Student: How does a minibinder hold on to a site where exposed strand backbone and hydrophobic side chains lie among charged residues? The target is a tail fiber assembly protein, or possibly one domain of it.

Target sequence: MLRHYFSDVSGVLRASIKNRPNNEGFSTTQALPDVELAENEYLAMLDENGKVNMWPDKEDSGCTWQIKTRFEKVTAYSKETKEPKQFDDKTLVTYDYTLTKPPHQYVNWNEELDDWQVDTEAKYEAELQQVTDTRASLYVQMVDRLNNEAKMIRRVEGDEAKAMAYEEQANAAYLKIRADNPWPELPEA

Starting binder: SNSSGVTVKVERKDGKVFVTIIFKDGKIIRFALPDDTAPWLVVVITIVVIADYLDKNNLPFPDWIDIEVDGKTYRGERKGNKPLYEIYEKN

The two are predicted to dock like this:
């Protein structure tokens, strides 16, 4: 006959002694469940409210051996959308999630590699659009105004030299915008 | 010799039983029990305290813990990979 001793704080099974028939605090002779515990499972002597009782063998205690699971929260990432989700433990992460964080948004999950794979074409297209939008904005701000001013100076004032000076400034701004905002390099075919 | 990496000293003085536990990482836990505490109960309480600390801190569990009380040596021996010790008196 075994007497099983448990923690007065957590109720977790800690020790067993043969031939201790006398009732003792934070102990029980209730048999351990006849089950094989998983690596992250443990036994605790708790009442129906999850509380530890000094005298679990007392008739009205309601105390039994309970199988508990040690959980450590983890973040995993959707293989489809890359959205993060918290799971209570790594063993609870579903097939459609990975523990591997995507390095950026231009990746697709590759099951054979068990890793994210860069979509070089999507990345290039996004970078191209960004440069296109940047250049377009700068042309409006810095080139189109100068050209419109030159147009009005020539038409209204008749001052060709002043109009040409504005056009030269517009040309210089155009070339500088292109030099400062180059197209991204094409991915290799 | 102590292959567990846990050292336990039990002293009786000033009407109490003092237990000092020295862990391999240098942590020291001390507590006192009434002088009339039975030797085997001193052993059980000490092993529960050791197992609780190691489990809480994710530290390695020794395969056995030897504790001397009143000239007798008791062993808590771990079966499997869980912090569960079977306690018996060594002869």
């Amino acid at each position: 006959m075994l007497r099983h001793y448990f923690s007065d704080v957590s109720g977790v099974l800690r020790a067993s002694i043969k031939n201790r028939p006398n009732n003792e605090g934070f102990s029980t002779t209730q048999a351990l469940p006849d089950v094989e515990l998983a690596e992250n499972e443990y036994l605790a002597m708790l009442d129906e409210n999850g509380k530890v009782n000094m005298w679990p063998d007392k008739e009205d205690s309601g105390c039994t051996w309970q199988i508990k699971t040690r959980f450590e929260k983890v973040t995993a990432y959707s293989k489809e959308t890359k959205e993060p989700k918290q799971f209570d433990d790594k063993t609870l992460v579903t097939y459609d999630y990975t523990l591997t964080k995507p390095p950026h948004q231009y990746v697709n999950w590759n099951e054979e590699l068990d890793d994210w794979q860069v979509d070089t074409e999507a990345k290039y297209e996004a970078e191209l659009q960004q440069v296109t939008d940047t250049r377009a904005s700068l042309y409006v701000q810095m080139v189109d105004r100068l050209n419109n001013e030159a147009k009005m100076i020539r038409r209204v004032e008749g001052d060709e030299a002043k109009a040409m000076a504005y056009e030269e400034q517009a040309n210089a701004a155009y070339l500088k915008i292109r030099a400062d905002n180059p197209w991204p390099e094409l991915p290799e075919a | 010799s102590n292959s567990s990496g846990v050292t336990v000293k039990v002293e009786r003085k000033d009407g109490k039983v003092f237990v000092t536990i020295i862990f391999k990482d240098g942590k020291i836990i001390r507590f006192a029990l009434p002088d009339d505490t039975a030797p085997w109960l001193v052993v059980v309480i000490t092993i529960v305290v050791i197992a609780d600390y190691l489990d809480k801190n994710n530290l390695p569990f020794p395969d056995w813990i030897d504790i001397e009380v009143d000239g007798k040596t008791y062993r808590g021996e771990r079966k499997g990979n869980k912090p569960l010790y079977e306690i018996y008196e060594k002869n």

Tutor: It has to cover nonpolar surface while finding partners for the polar groups it takes out of water. Here the binder's first helix faces target Y5, R14 and I17, a loop reaches toward target L37 to E41, and its sixth strand pairs with the target's backbone. Each variant is compared with the template, the best design so far. All structures and outcomes here are predicted, and none is measured.

Student: What does D to N at position 55, in the first helix, do?

Tutor: Predicted affinity decreases sharply. D55 lies against target R14 and forms salt bridges with R14 and R70, whereas the variant has no reliable docked arrangement. Asparagine is similar in size but neutral, which suggests that the charge matters.

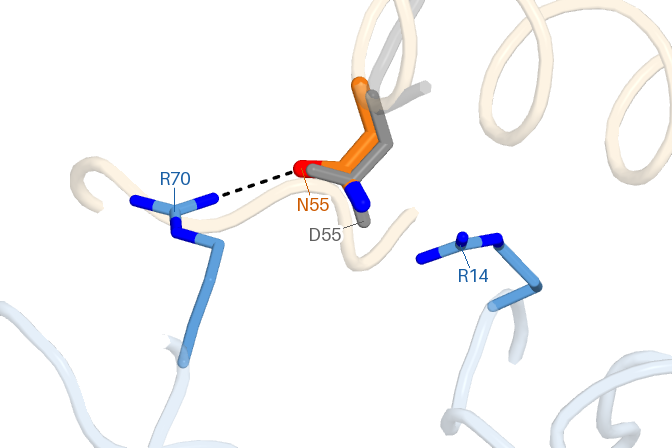
D to N at binder position 55 beside target R14 and R70, with the old side chain gray, the new one orange and target residues blue. Here and below, any dashes link polar atoms that lie close in one sampled model; the text goes by what most predictions agree on, which may be fewer bonds.

Student: And D to L at position 55?

Tutor: That variant ranks far lower, again without a dependable placement. Leucine could cover the nonpolar part of an arginine, but offers nothing to its charged tip.

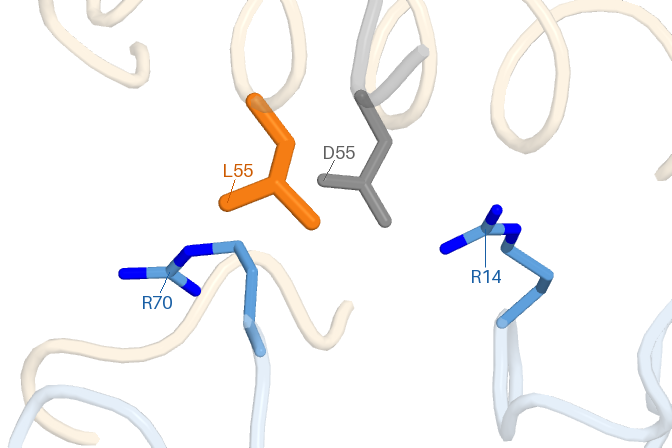
D to L at position 55, with target R14 and R70.

Student: What about A to L at position 51, a helical turn earlier?

Tutor: Predicted binding is reduced. Both side chains touch target R14, but binder L84 loses its contact with R14, and the hydrogen bonds from binder K82 and I87 to the backbone of target E41 and S16, respectively, disappear. The extra bulk may nudge the partners out of alignment.

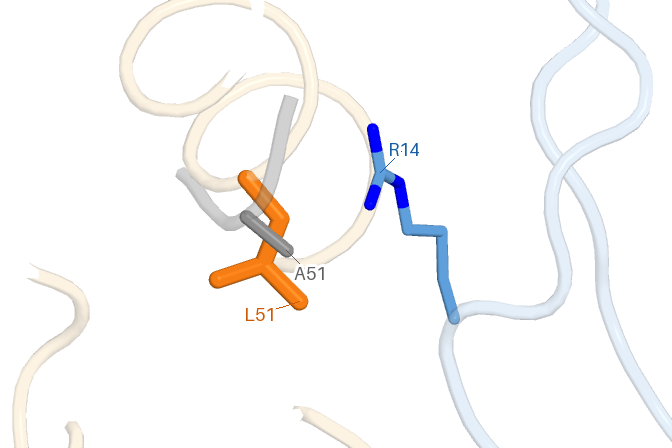
A to L at position 51, with target R14.

Student: How does W to Y at position 40, in the same helix, fare?

Tutor: It ranks higher and becomes the template. Tryptophan rests against target Y5, I17, R20 and E24. Tyrosine keeps R20 and E24 and adds a hydrogen bond to E24. Its hydroxyl suits a carboxylate, which plausibly outweighs the smaller ring surface.

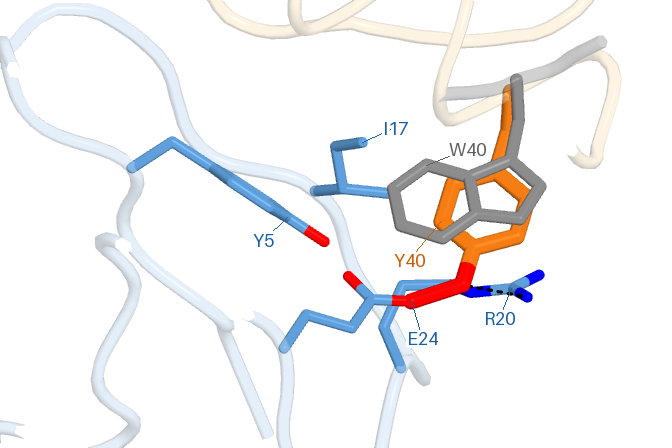
W to Y at position 40, with target Y5, I17, R20 and E24.

Student: What follows from D to Q at position 52, also in that helix?

Tutor: The predicted effect is strongly negative. D52 hydrogen-bonds to target S7 and forms a salt bridge with R14, though it sits near the like charge of target D8. With glutamine, no trustworthy complex emerges. Any relief from that repulsion apparently cannot repay the lost charge pairing or the change in length.

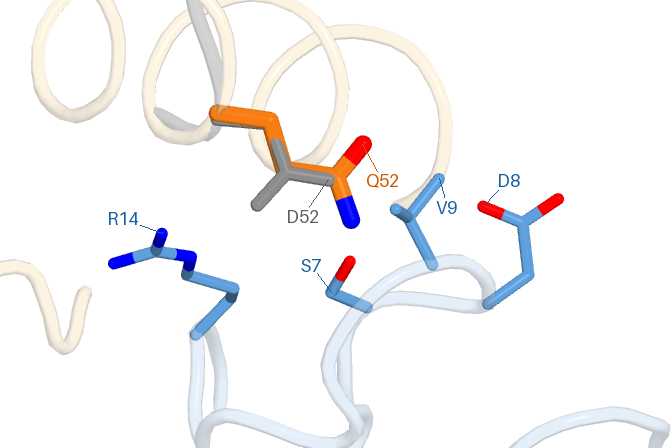
D to Q at position 52, laid onto the template's pose, with target S7, D8, V9 and R14.

Student: And L to N at position 84, in the loop before the sixth strand?

Tutor: Predicted affinity increases, and this substitution joins Y40 in the template. Leucine contacts target L13, R14 and A15, while asparagine retains L13 and R14. A small polar residue may suit this loop beside a charged arginine, but the contacts alone do not explain the gain.

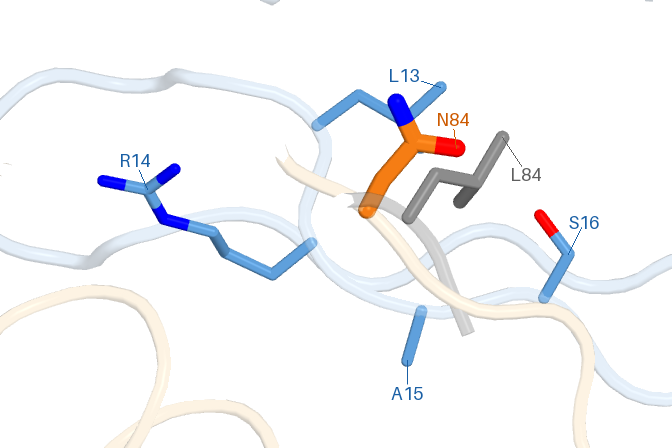
L to N at position 84, with target L13, R14, A15 and S16.

Student: Back in the first helix, what does V to M at position 44 do?

Tutor: The variant is predicted to bind much more weakly. In this template valine touches target Y5. Methionine reaches I17 as well, while binder K82 loses contact with target L37. A longer side chain may fit poorly here even though it touches more of the target.

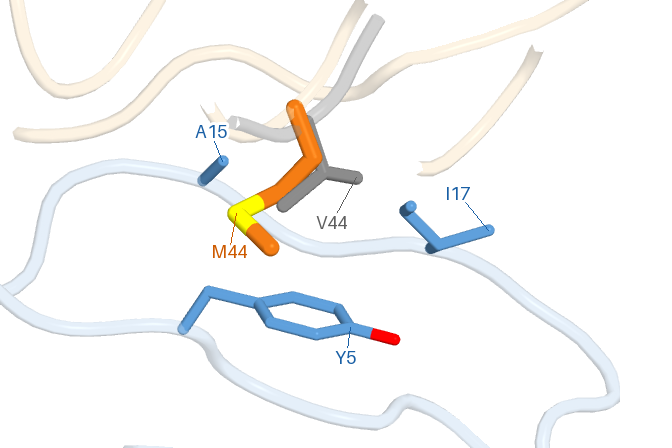
V to M at position 44, with target Y5, A15 and I17.

Student: What about N to D at position 81, in the loop?

Tutor: It ranks lower. The template's N81 hydrogen-bonds to the backbone of target E39, and aspartate makes no lasting contact. Aspartate lacks the amide's hydrogen-bond donor and brings negative charge toward an acidic stretch, and either could hurt.

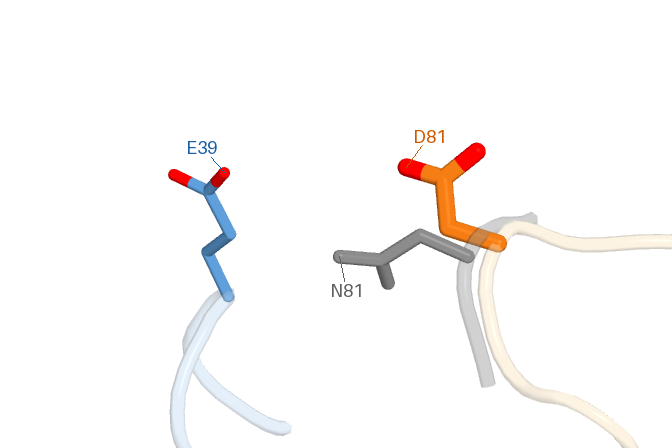
N to D at position 81, with target E39.

Student: How about Y to R at position 85, in the sixth strand?

Tutor: Predicted binding is greatly reduced, and the variant finds no convincing position on the target. Y85 pairs with target R14 and S16 through backbone hydrogen bonds, which arginine could also make, so the contacts leave this unexplained. Perhaps the ring supports the strand, or a positive charge is unwelcome near R14.

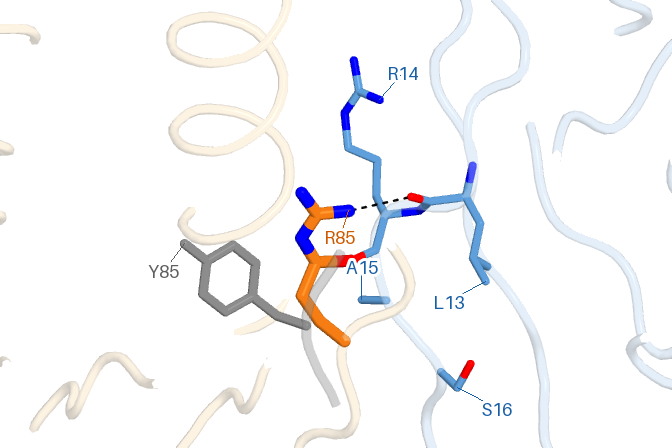
Y to R at position 85, with target L13, R14, A15 and S16.

Student: And K to I at position 72, in the fifth strand?

Tutor: Predicted binding is essentially unchanged, so the template stays. Neither residue has a persistent contact with the target. Binder K82 loses its hydrogen bonds to the backbone of target A38, E39 and E41, hinting that they contribute little.

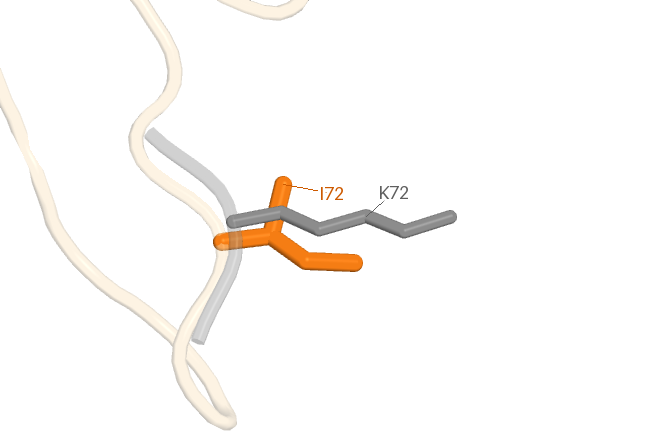
K to I at position 72, with no target residue near enough to draw.

Student: What happens with N to E at position 81?

Tutor: Predicted affinity decreases. Glutamate loses the bond to target E39 and finds no stable replacement, while binder N84 trades its contact with target R14 for a hydrogen bond to S16. As with aspartate, the missing amide is a plausible cause.

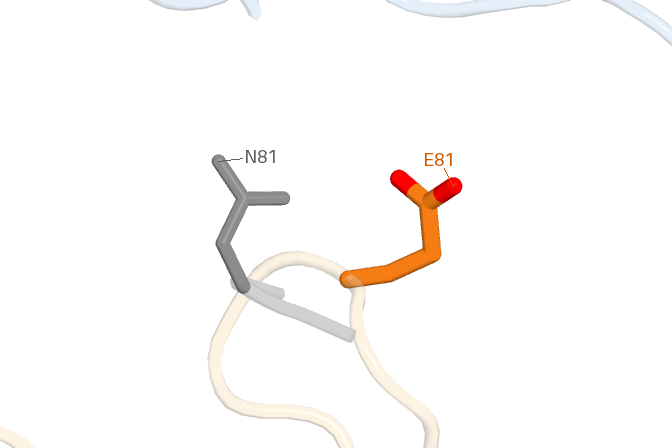
N to E at position 81, with the old binder laid onto the new pose and no target residue near enough to draw.

Student: What of D to E at position 55, in the helix?

Tutor: It ranks about level with the template, which keeps D55. Glutamate preserves the salt bridge to target R14 but gives up the one to R70. Set beside asparagine and leucine, this suggests that a negative charge paired with R14 matters more than exact length.

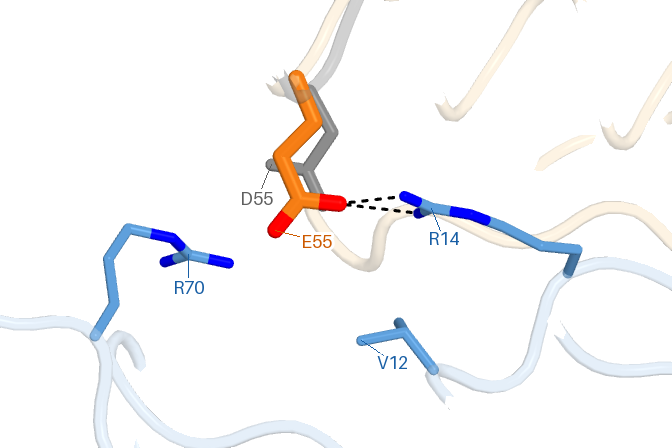
D to E at position 55, with target V12, R14 and R70.

Student: And K to R at position 82, in the loop?

Tutor: The predicted effect is about neutral, and K82 stays. Lysine lies along target L37 and hydrogen-bonds to the backbone of A38, E39 and E41. Arginine still lies along L37 but bonds to that residue's backbone instead. Either long, basic side chain seems able to serve.

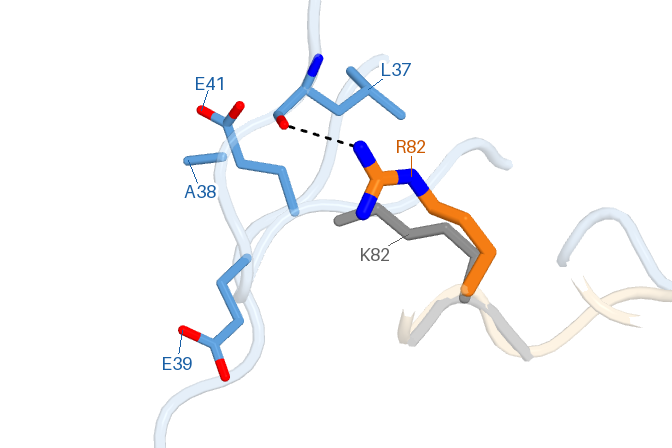
K to R at position 82, with target L37, A38, E39 and E41.

Student: What does N to W at position 81 do?

Tutor: This variant is predicted to bind more weakly. Tryptophan exchanges the E39 bond for nonpolar contact with target L32, L37 and L43. Binder P83 gains contact with target R14 and N84 bonds to S16, while K82 loses its bonds to target A38, E39 and E41. The loop appears to resettle, without making up for the lost asparagine.

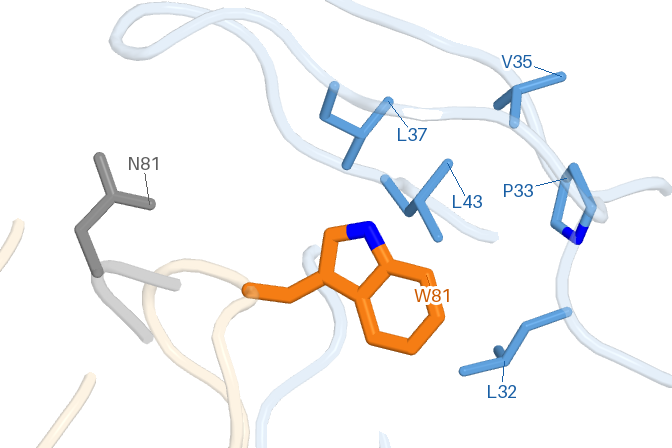
N to W at position 81, with the old binder laid onto the new pose and target L32, P33, V35, L37 and L43 shown.

Student: How does D to L at position 52, in the helix, fare?

Tutor: Predicted affinity decreases steeply, and the binder's placement becomes uncertain. Leucine can make neither the hydrogen bond to target S7 nor the salt bridge to R14. Like glutamine, it points to a need for the carboxylate.

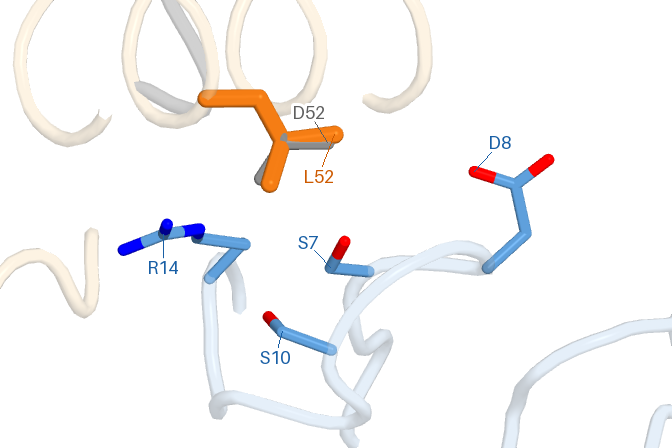
D to L at position 52, laid onto the template's pose, with target S7, D8, S10 and R14.

Student: And V to F at position 44?

Tutor: It ranks far lower. Valine sits against target Y5, but phenylalanine yields no credible bound arrangement. Together with methionine, this suggests there is little room for a larger side chain.

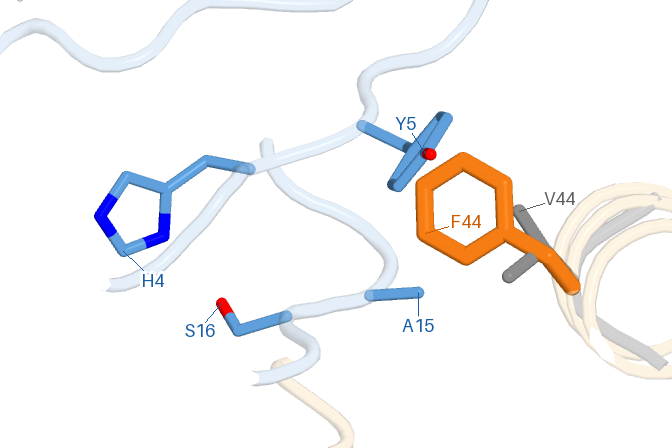
V to F at position 44, laid onto the template's pose, with target H4, Y5, A15 and S16.

Student: Which design is best overall?

Tutor: The one combining W to Y at position 40 with L to N at position 84. It ranks far higher than the start, and its interface is predicted with confidence.

Final binder: SNSSGVTVKVERKDGKVFVTIIFKDGKIIRFALPDDTAPYLVVVITIVVIADYLDKNNLPFPDWIDIEVDGKTYRGERKGNKPNYEIYEKN

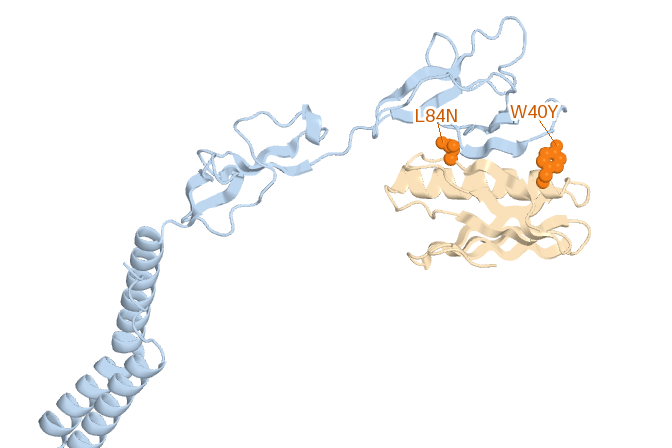
The whole final complex, with the target pale blue, the binder pale orange and the side chains that differ from the start as orange spheres.

Student: So what does this target want from a binder?

Tutor: The predictions favor an interface built around target R14, with aspartate at binder position 52, either acidic residue at 55, and compact V48 and A51 alongside. They favor valine at 44 against target Y5, and tyrosine at 40, where it touches target I17 and R20 in the final design and hydrogen-bonds to E24.

In the loop, they favor asparagine at 81 and 84, with lysine or arginine at 82. Binder Y85 and I87 supply backbone pairing with the target strand at R14 and S16. The changes to avoid are neutral residues at 52 or 55, added bulk at 44 or 51, acids or tryptophan at 81, and arginine at 85.